The target is a PCI domain-containing protein from Candidatus Lokiarchaeota, or possibly one domain of it: MDTNDFVKDLNDAQELMRNEKYQAALVILGRLKEADKVGDFDYNLTHKLYQLISNSQSLYNQQKVLRAIKIISQEQKSISFLDLKEFVKKKEKVEIDMQILRREVEILILRSLIECKIEGNKIVF

The starting binder is an antibody Fv, numbered sequentially along each chain: VH: QVQLQQSGPRLVRPSQTLSLTCAISGDSVTSSGIEWSWIRQSPSRGLEWLGRTTWYSSWYNKYAVSVESRITVNPDTSRNQFTLQLNSVTPEDTALYYCARNLDDGNSGPALAYWGQGTLVTVSS VL: QSALTQPASVSGSPGQSITISCTGTSSGGVSMNYLHWYQQHPDKAPKVLLYEVSKRPSGVSSRFSGSKSGNTASLTISGLQAEDQADYHCQSLESKKRTVFGGGTKLTVL

The site is mostly helical, with a loop from Gly39 to Asp42. Here the target offers charged side chains such as Lys33 and Asp36, the rings of Tyr43, His47 and Tyr50, and the polar Asn44 and Ser54. All structures and outcomes here are a model's predictions, unverified by experiment. Each mutant is made from the best design so far, the incumbent, and compared with it.

What happens when heavy-chain W55V, Y56S and S57Y are made together in CDR-H2? Trp55 grazes the target's Arg103, and Ser57 rests against its Ser54. Tyr56 hydrogen-bonds to target His47 and packs against His47, Tyr50, Gln51 and Ser54.

Computed binding goes down sharply, and the model cannot place the mutant reliably. Losing the well-packed ring at 56 is a plausible cause, though the combined substitutions prevent us from blaming any one.

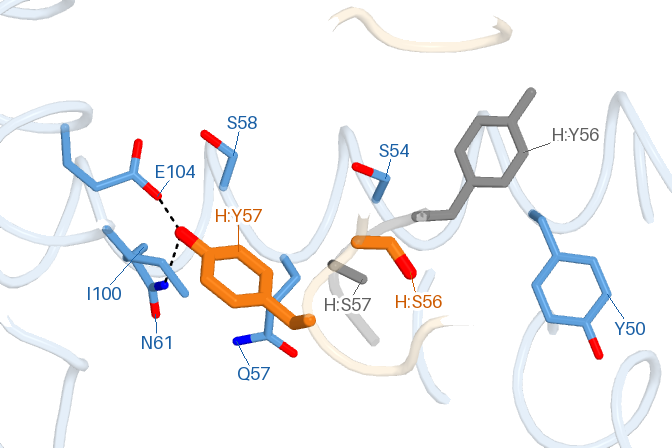
Heavy-chain Y56S and S57Y near target Tyr50 and Ser54, with old side chains gray, new ones orange and target residues blue. Dashes in these pictures mark polar contacts in a single prediction; the discussion ignores those that don't recur across predictions.

How about heavy-chain S28G with light-chain Y34R and S95T? Ser28 has no lasting contact, and Ser95 only brushes target Asp40. Tyr34 hydrogen-bonds to target Asp42 and Asn44 and lies against Tyr43 and Asn44.

By the model, this mutant is far less likely to bind, and no dependable complex emerges. Suspicion falls on Y34R, which replaces the most engaged residue, but it is not tested alone.

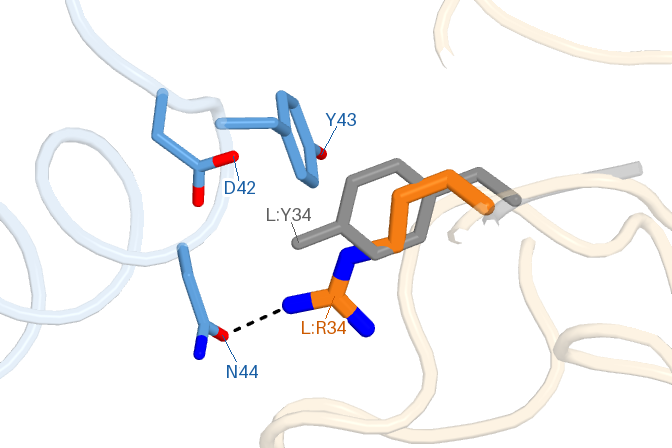
Light-chain Y34R beside target Asp42, Tyr43 and Asn44.

What does removing a hydroxyl do, as in heavy-chain Y60F? This CDR-H2 tyrosine packs against the target's Lys33 and Tyr50.

The predicted effect is negative, and the binder's placement becomes uncertain. Phenylalanine keeps the ring, so the hydroxyl appears to matter, although the contacts do not show why.

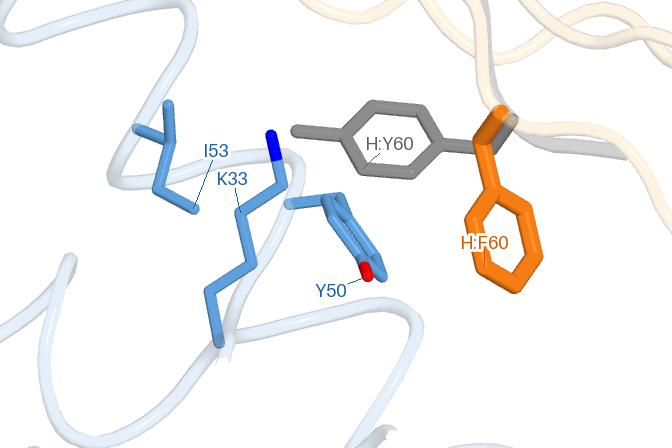
Heavy-chain Y60F with target Lys33, Tyr50 and Ile53.

What if heavy-chain S58E adds a negative charge to the same loop? The serine makes no consistent contact with the target.

Computed binding goes up, and this mutant becomes the incumbent. Glu58 forms a salt bridge with target Lys33. The longer, acidic side chain probably reaches a positive charge that serine could not use.

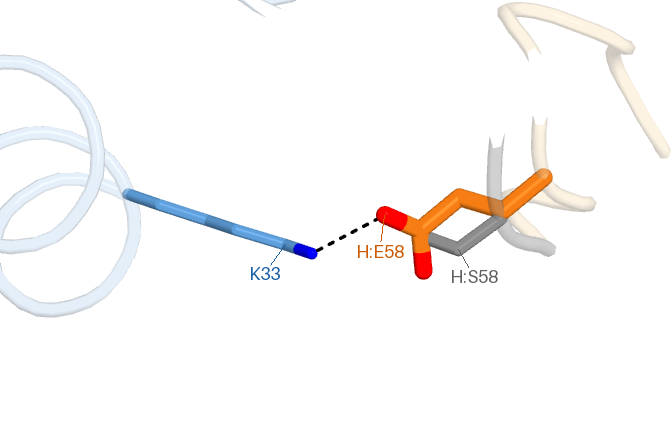
Heavy-chain S58E with target Lys33.

What follows from combining heavy-chain G106P and P110G with light-chain K96N? Gly106 skims target Asn44 and His47, while Pro110 sits against target Tyr43. Lys96 hydrogen-bonds to the backbone of target Val38 and, through its own backbone, to Asp40.

The predicted effect is positive, so all three substitutions carry forward. Pro106 has no stable contact, Asn96 keeps only the backbone bond to Asp40, and Gly110 gains a backbone hydrogen bond to Tyr43. Glycine has flexibility and an amide hydrogen that proline lacks, which may explain the gain, but its contribution is not isolated.

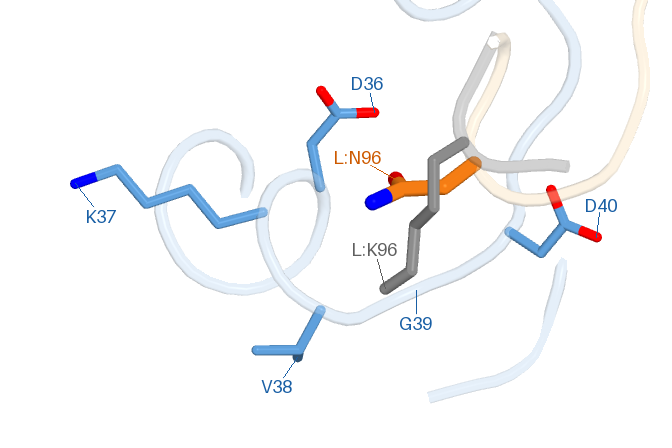
Light-chain K96N alongside target residues Asp36 through Asp40.

How does heavy-chain Y60A fare? It cuts the tyrosine lying against target Lys33 and Tyr50 back to a methyl group.

The model finds this mutant much less likely to bind and gives it no trustworthy pose. Alanine presumably cannot fill the space against those side chains. Together with Y60F, this suggests that both ring and hydroxyl contribute.

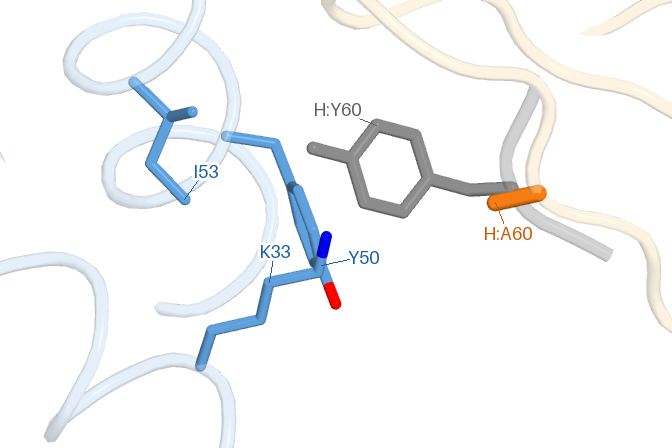
Heavy-chain Y60A with target Lys33, Tyr50 and Ile53.

What should we expect from heavy-chain N102S? This CDR-H3 asparagine makes only glancing contact with target Tyr43.

Computed binding goes down. Ser102 has no persistent contact, but so faint a loss hardly explains the result. Asparagine may help shape the loop, a role that contacts with the target would not reveal.

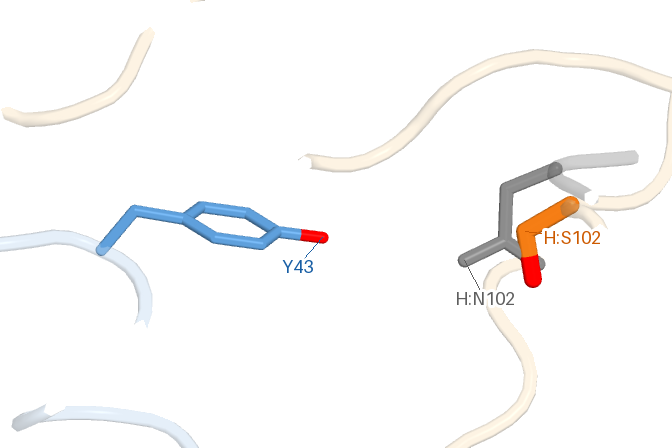
Heavy-chain N102S near target Tyr43.

And what of heavy-chain S32E, in CDR-H1? The serine there does not regularly touch the target.

This mutant is more likely to bind, by the model, and takes over as the incumbent. Glu32 hydrogen-bonds to target Ser54. Extra reach probably lets its carboxylate accept a bond from that serine's hydroxyl.

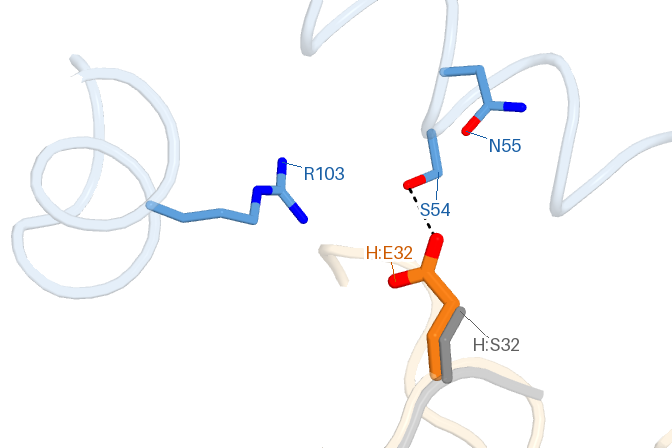
Heavy-chain S32E with target Ser54, Asn55 and Arg103.

What comes of trading charge for a hydrophobic side chain in light-chain K97L? This CDR-L3 lysine forms a salt bridge with target Asp36, hydrogen-bonds to Thr46 and the backbone of Phe41, and packs against Tyr43 and Thr46.

The predicted effect is strongly negative, with no reliable docking. Leucine might mimic some of the packing of lysine's carbon chain, but it cannot replace the charged amino group, which is the likely loss.

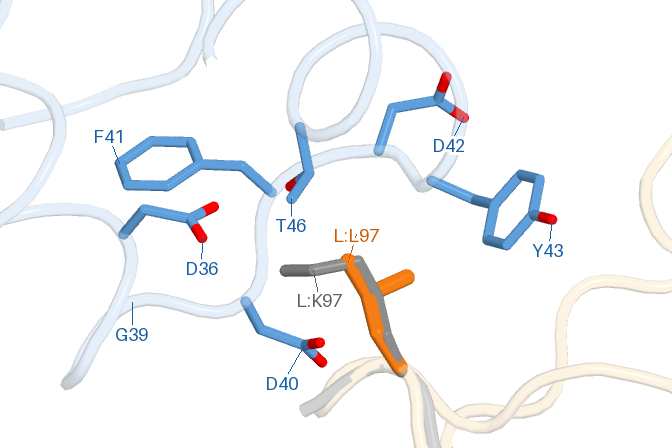
Light-chain K97L, laid onto the incumbent's pose, with target Asp36, Phe41, Tyr43 and Thr46.

Where does heavy-chain P106Q lead? In the current incumbent, this CDR-H3 proline lightly touches target Tyr43 and His47.

Computed binding is essentially unchanged, and proline stays. Gln106 merely brushes target Asn44 and His47, so neither side chain seems to contribute much.

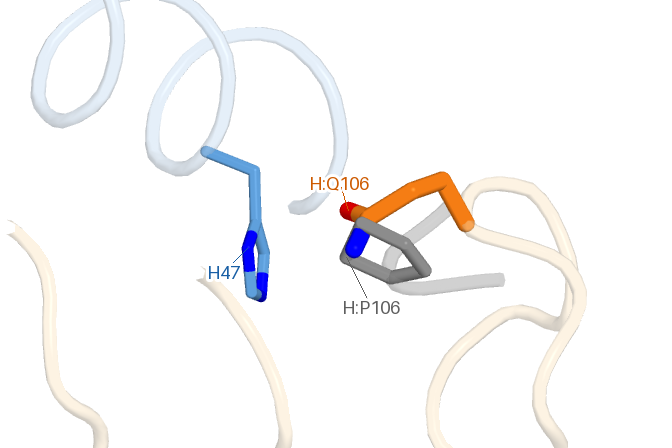
Heavy-chain P106Q near target His47.

How does the interface respond to light-chain N96H? The asparagine hydrogen-bonds to target Asp40 through its backbone.

The predicted effect is about neutral, leaving the incumbent in place. His96 makes the same bond, and a contact made by the backbone can plausibly survive a change of side chain.

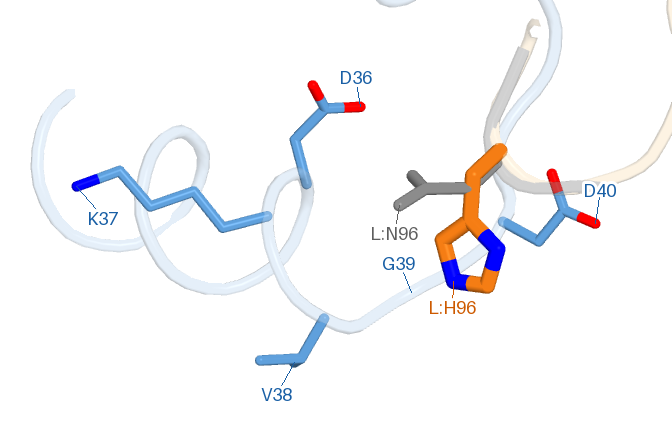
Light-chain N96H alongside target residues Asp36 through Asp40.

What do heavy-chain E32L, Y60W and N107H do together? Glu32 hydrogen-bonds to the target's Ser54, Tyr60 rests against its Lys33 and Tyr50, and Asn107 grazes its Asn44.

By the model, the mutant is less likely to bind. Leu32 only skims Ser54 and Asn55, while His107 still grazes Asn44. Trp60 keeps Tyr50 but exchanges Lys33 for target Thr46 and His47. Elsewhere in the heavy chain, Tyr56 gains packing against target Ser54, and Ser57 loses a hydrogen bond to target Arg103. The lost polar bonds may outweigh the new packing, though we cannot separate the substitutions.

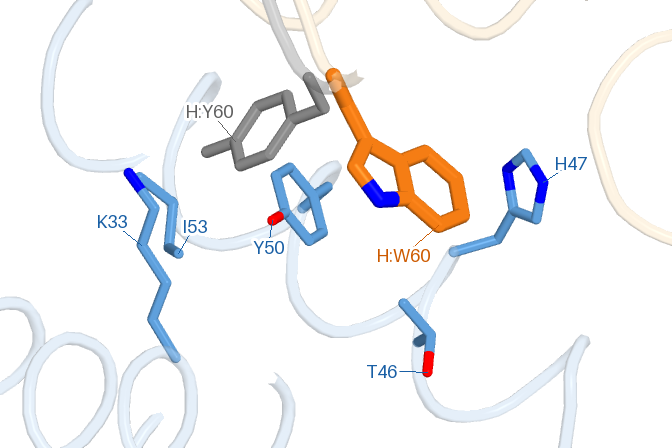
Heavy-chain Y60W among target Lys33, Thr46, His47 and Tyr50.

What if light-chain N96K restores the starting lysine? Asn96 holds target Asp40 by a backbone hydrogen bond.

Computed binding stays about level, so asparagine remains. Lys96 keeps that bond and adds hydrogen bonds to the backbone of target Lys37 and Val38, which may be worth little in competition with water. The earlier gain that included K96N therefore probably comes from its heavy-chain partners.

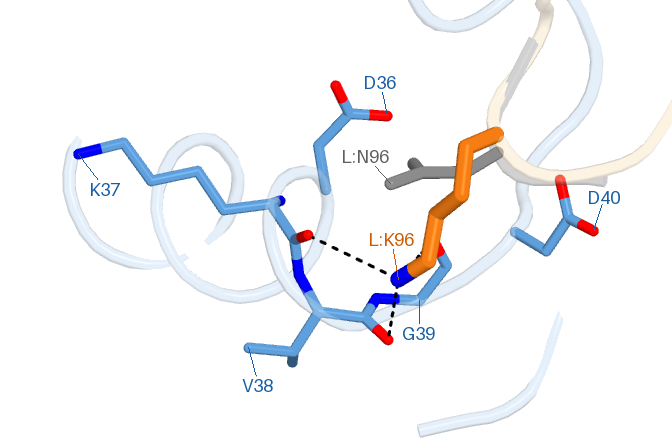
Light-chain N96K alongside target residues Asp36 through Asp40.

What is the effect of light-chain Y34V? In the incumbent, this CDR-L1 tyrosine lies across target Asp42, Tyr43 and Asn44, hydrogen-bonding to Asp42 and Asn44.

Computed binding goes down steeply. Val34 makes no sustained contact, probably because it is short and has no polar group. This single substitution supports our suspicion about Y34R.

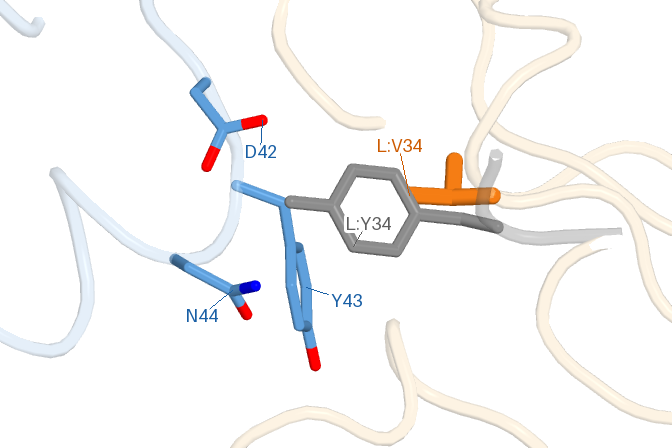
Light-chain Y34V beside target Asp42, Tyr43 and Asn44.

How does a mutant with heavy-chain E35R, E58P and G110R compare? Glu35 hydrogen-bonds to and packs against the target's Tyr43 and His47. Glu58 pairs with its Lys33, and the backbone of Gly110 bonds to its Tyr43.

The predicted effect is heavily negative, and the model settles on no convincing arrangement. The bulky arginines may crowd Tyr43, while proline cannot form the salt bridge and may distort CDR-H2. Any of these could be responsible.

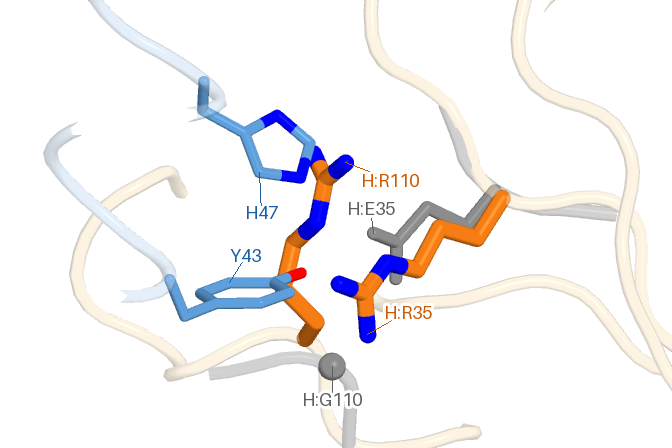
Heavy-chain E35R and G110R, laid onto the incumbent's pose, with target Tyr43 and His47.

The best design overall carries heavy-chain S32E, S58E, G106P and P110G with light-chain K96N. The model is confident in its interface and finds it far more likely to bind than the start.

Its sequence is: VH: QVQLQQSGPRLVRPSQTLSLTCAISGDSVTSEGIEWSWIRQSPSRGLEWLGRTTWYSEWYNKYAVSVESRITVNPDTSRNQFTLQLNSVTPEDTALYYCARNLDDPNSGGALAYWGQGTLVTVSS VL: QSALTQPASVSGSPGQSITISCTGTSSGGVSMNYLHWYQQHPDKAPKVLLYEVSKRPSGVSSRFSGSKSGNTASLTISGLQAEDQADYHCQSLESNKRTVFGGGTKLTVL

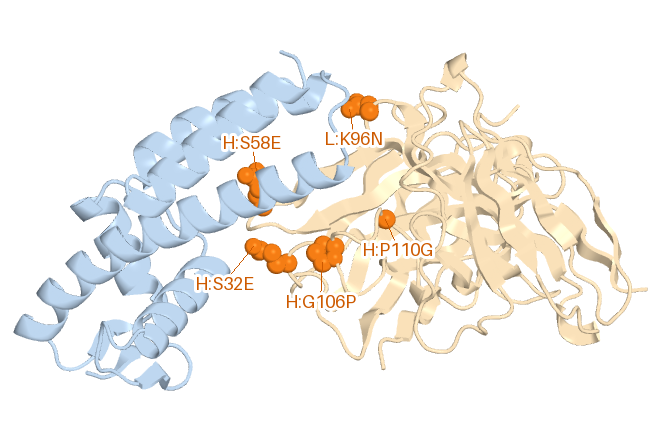
The final complex, with the target pale blue, the binder pale orange and side chains that differ from the start as orange spheres.

So what does this target want from a binder? The predictions favor surrounding its Tyr43 with both packing and polar bonds. In the light chain, that means a tyrosine at 34 for target Asp42 and Asn44, and a lysine at 97 for target Asp36 and Thr46. Light-chain Leu93 and heavy-chain Glu35 and Gly110 also meet Tyr43, while heavy-chain Tyr56 and Ser57 follow the helix from His47 to Ser54, though none of these is tested alone.

In the heavy chain, the predictions also favor tyrosine at 60 against target Tyr50, asparagine at 102, and glutamates at 58 and 32 that reach target Lys33 and Ser54. Heavy-chain 106 and light-chain 96 tolerate the alternatives tried. What the model disfavors is shrinking the interface tyrosines, replacing bonded, charged side chains with hydrophobic ones and, less certainly, putting arginines around the target's Tyr43.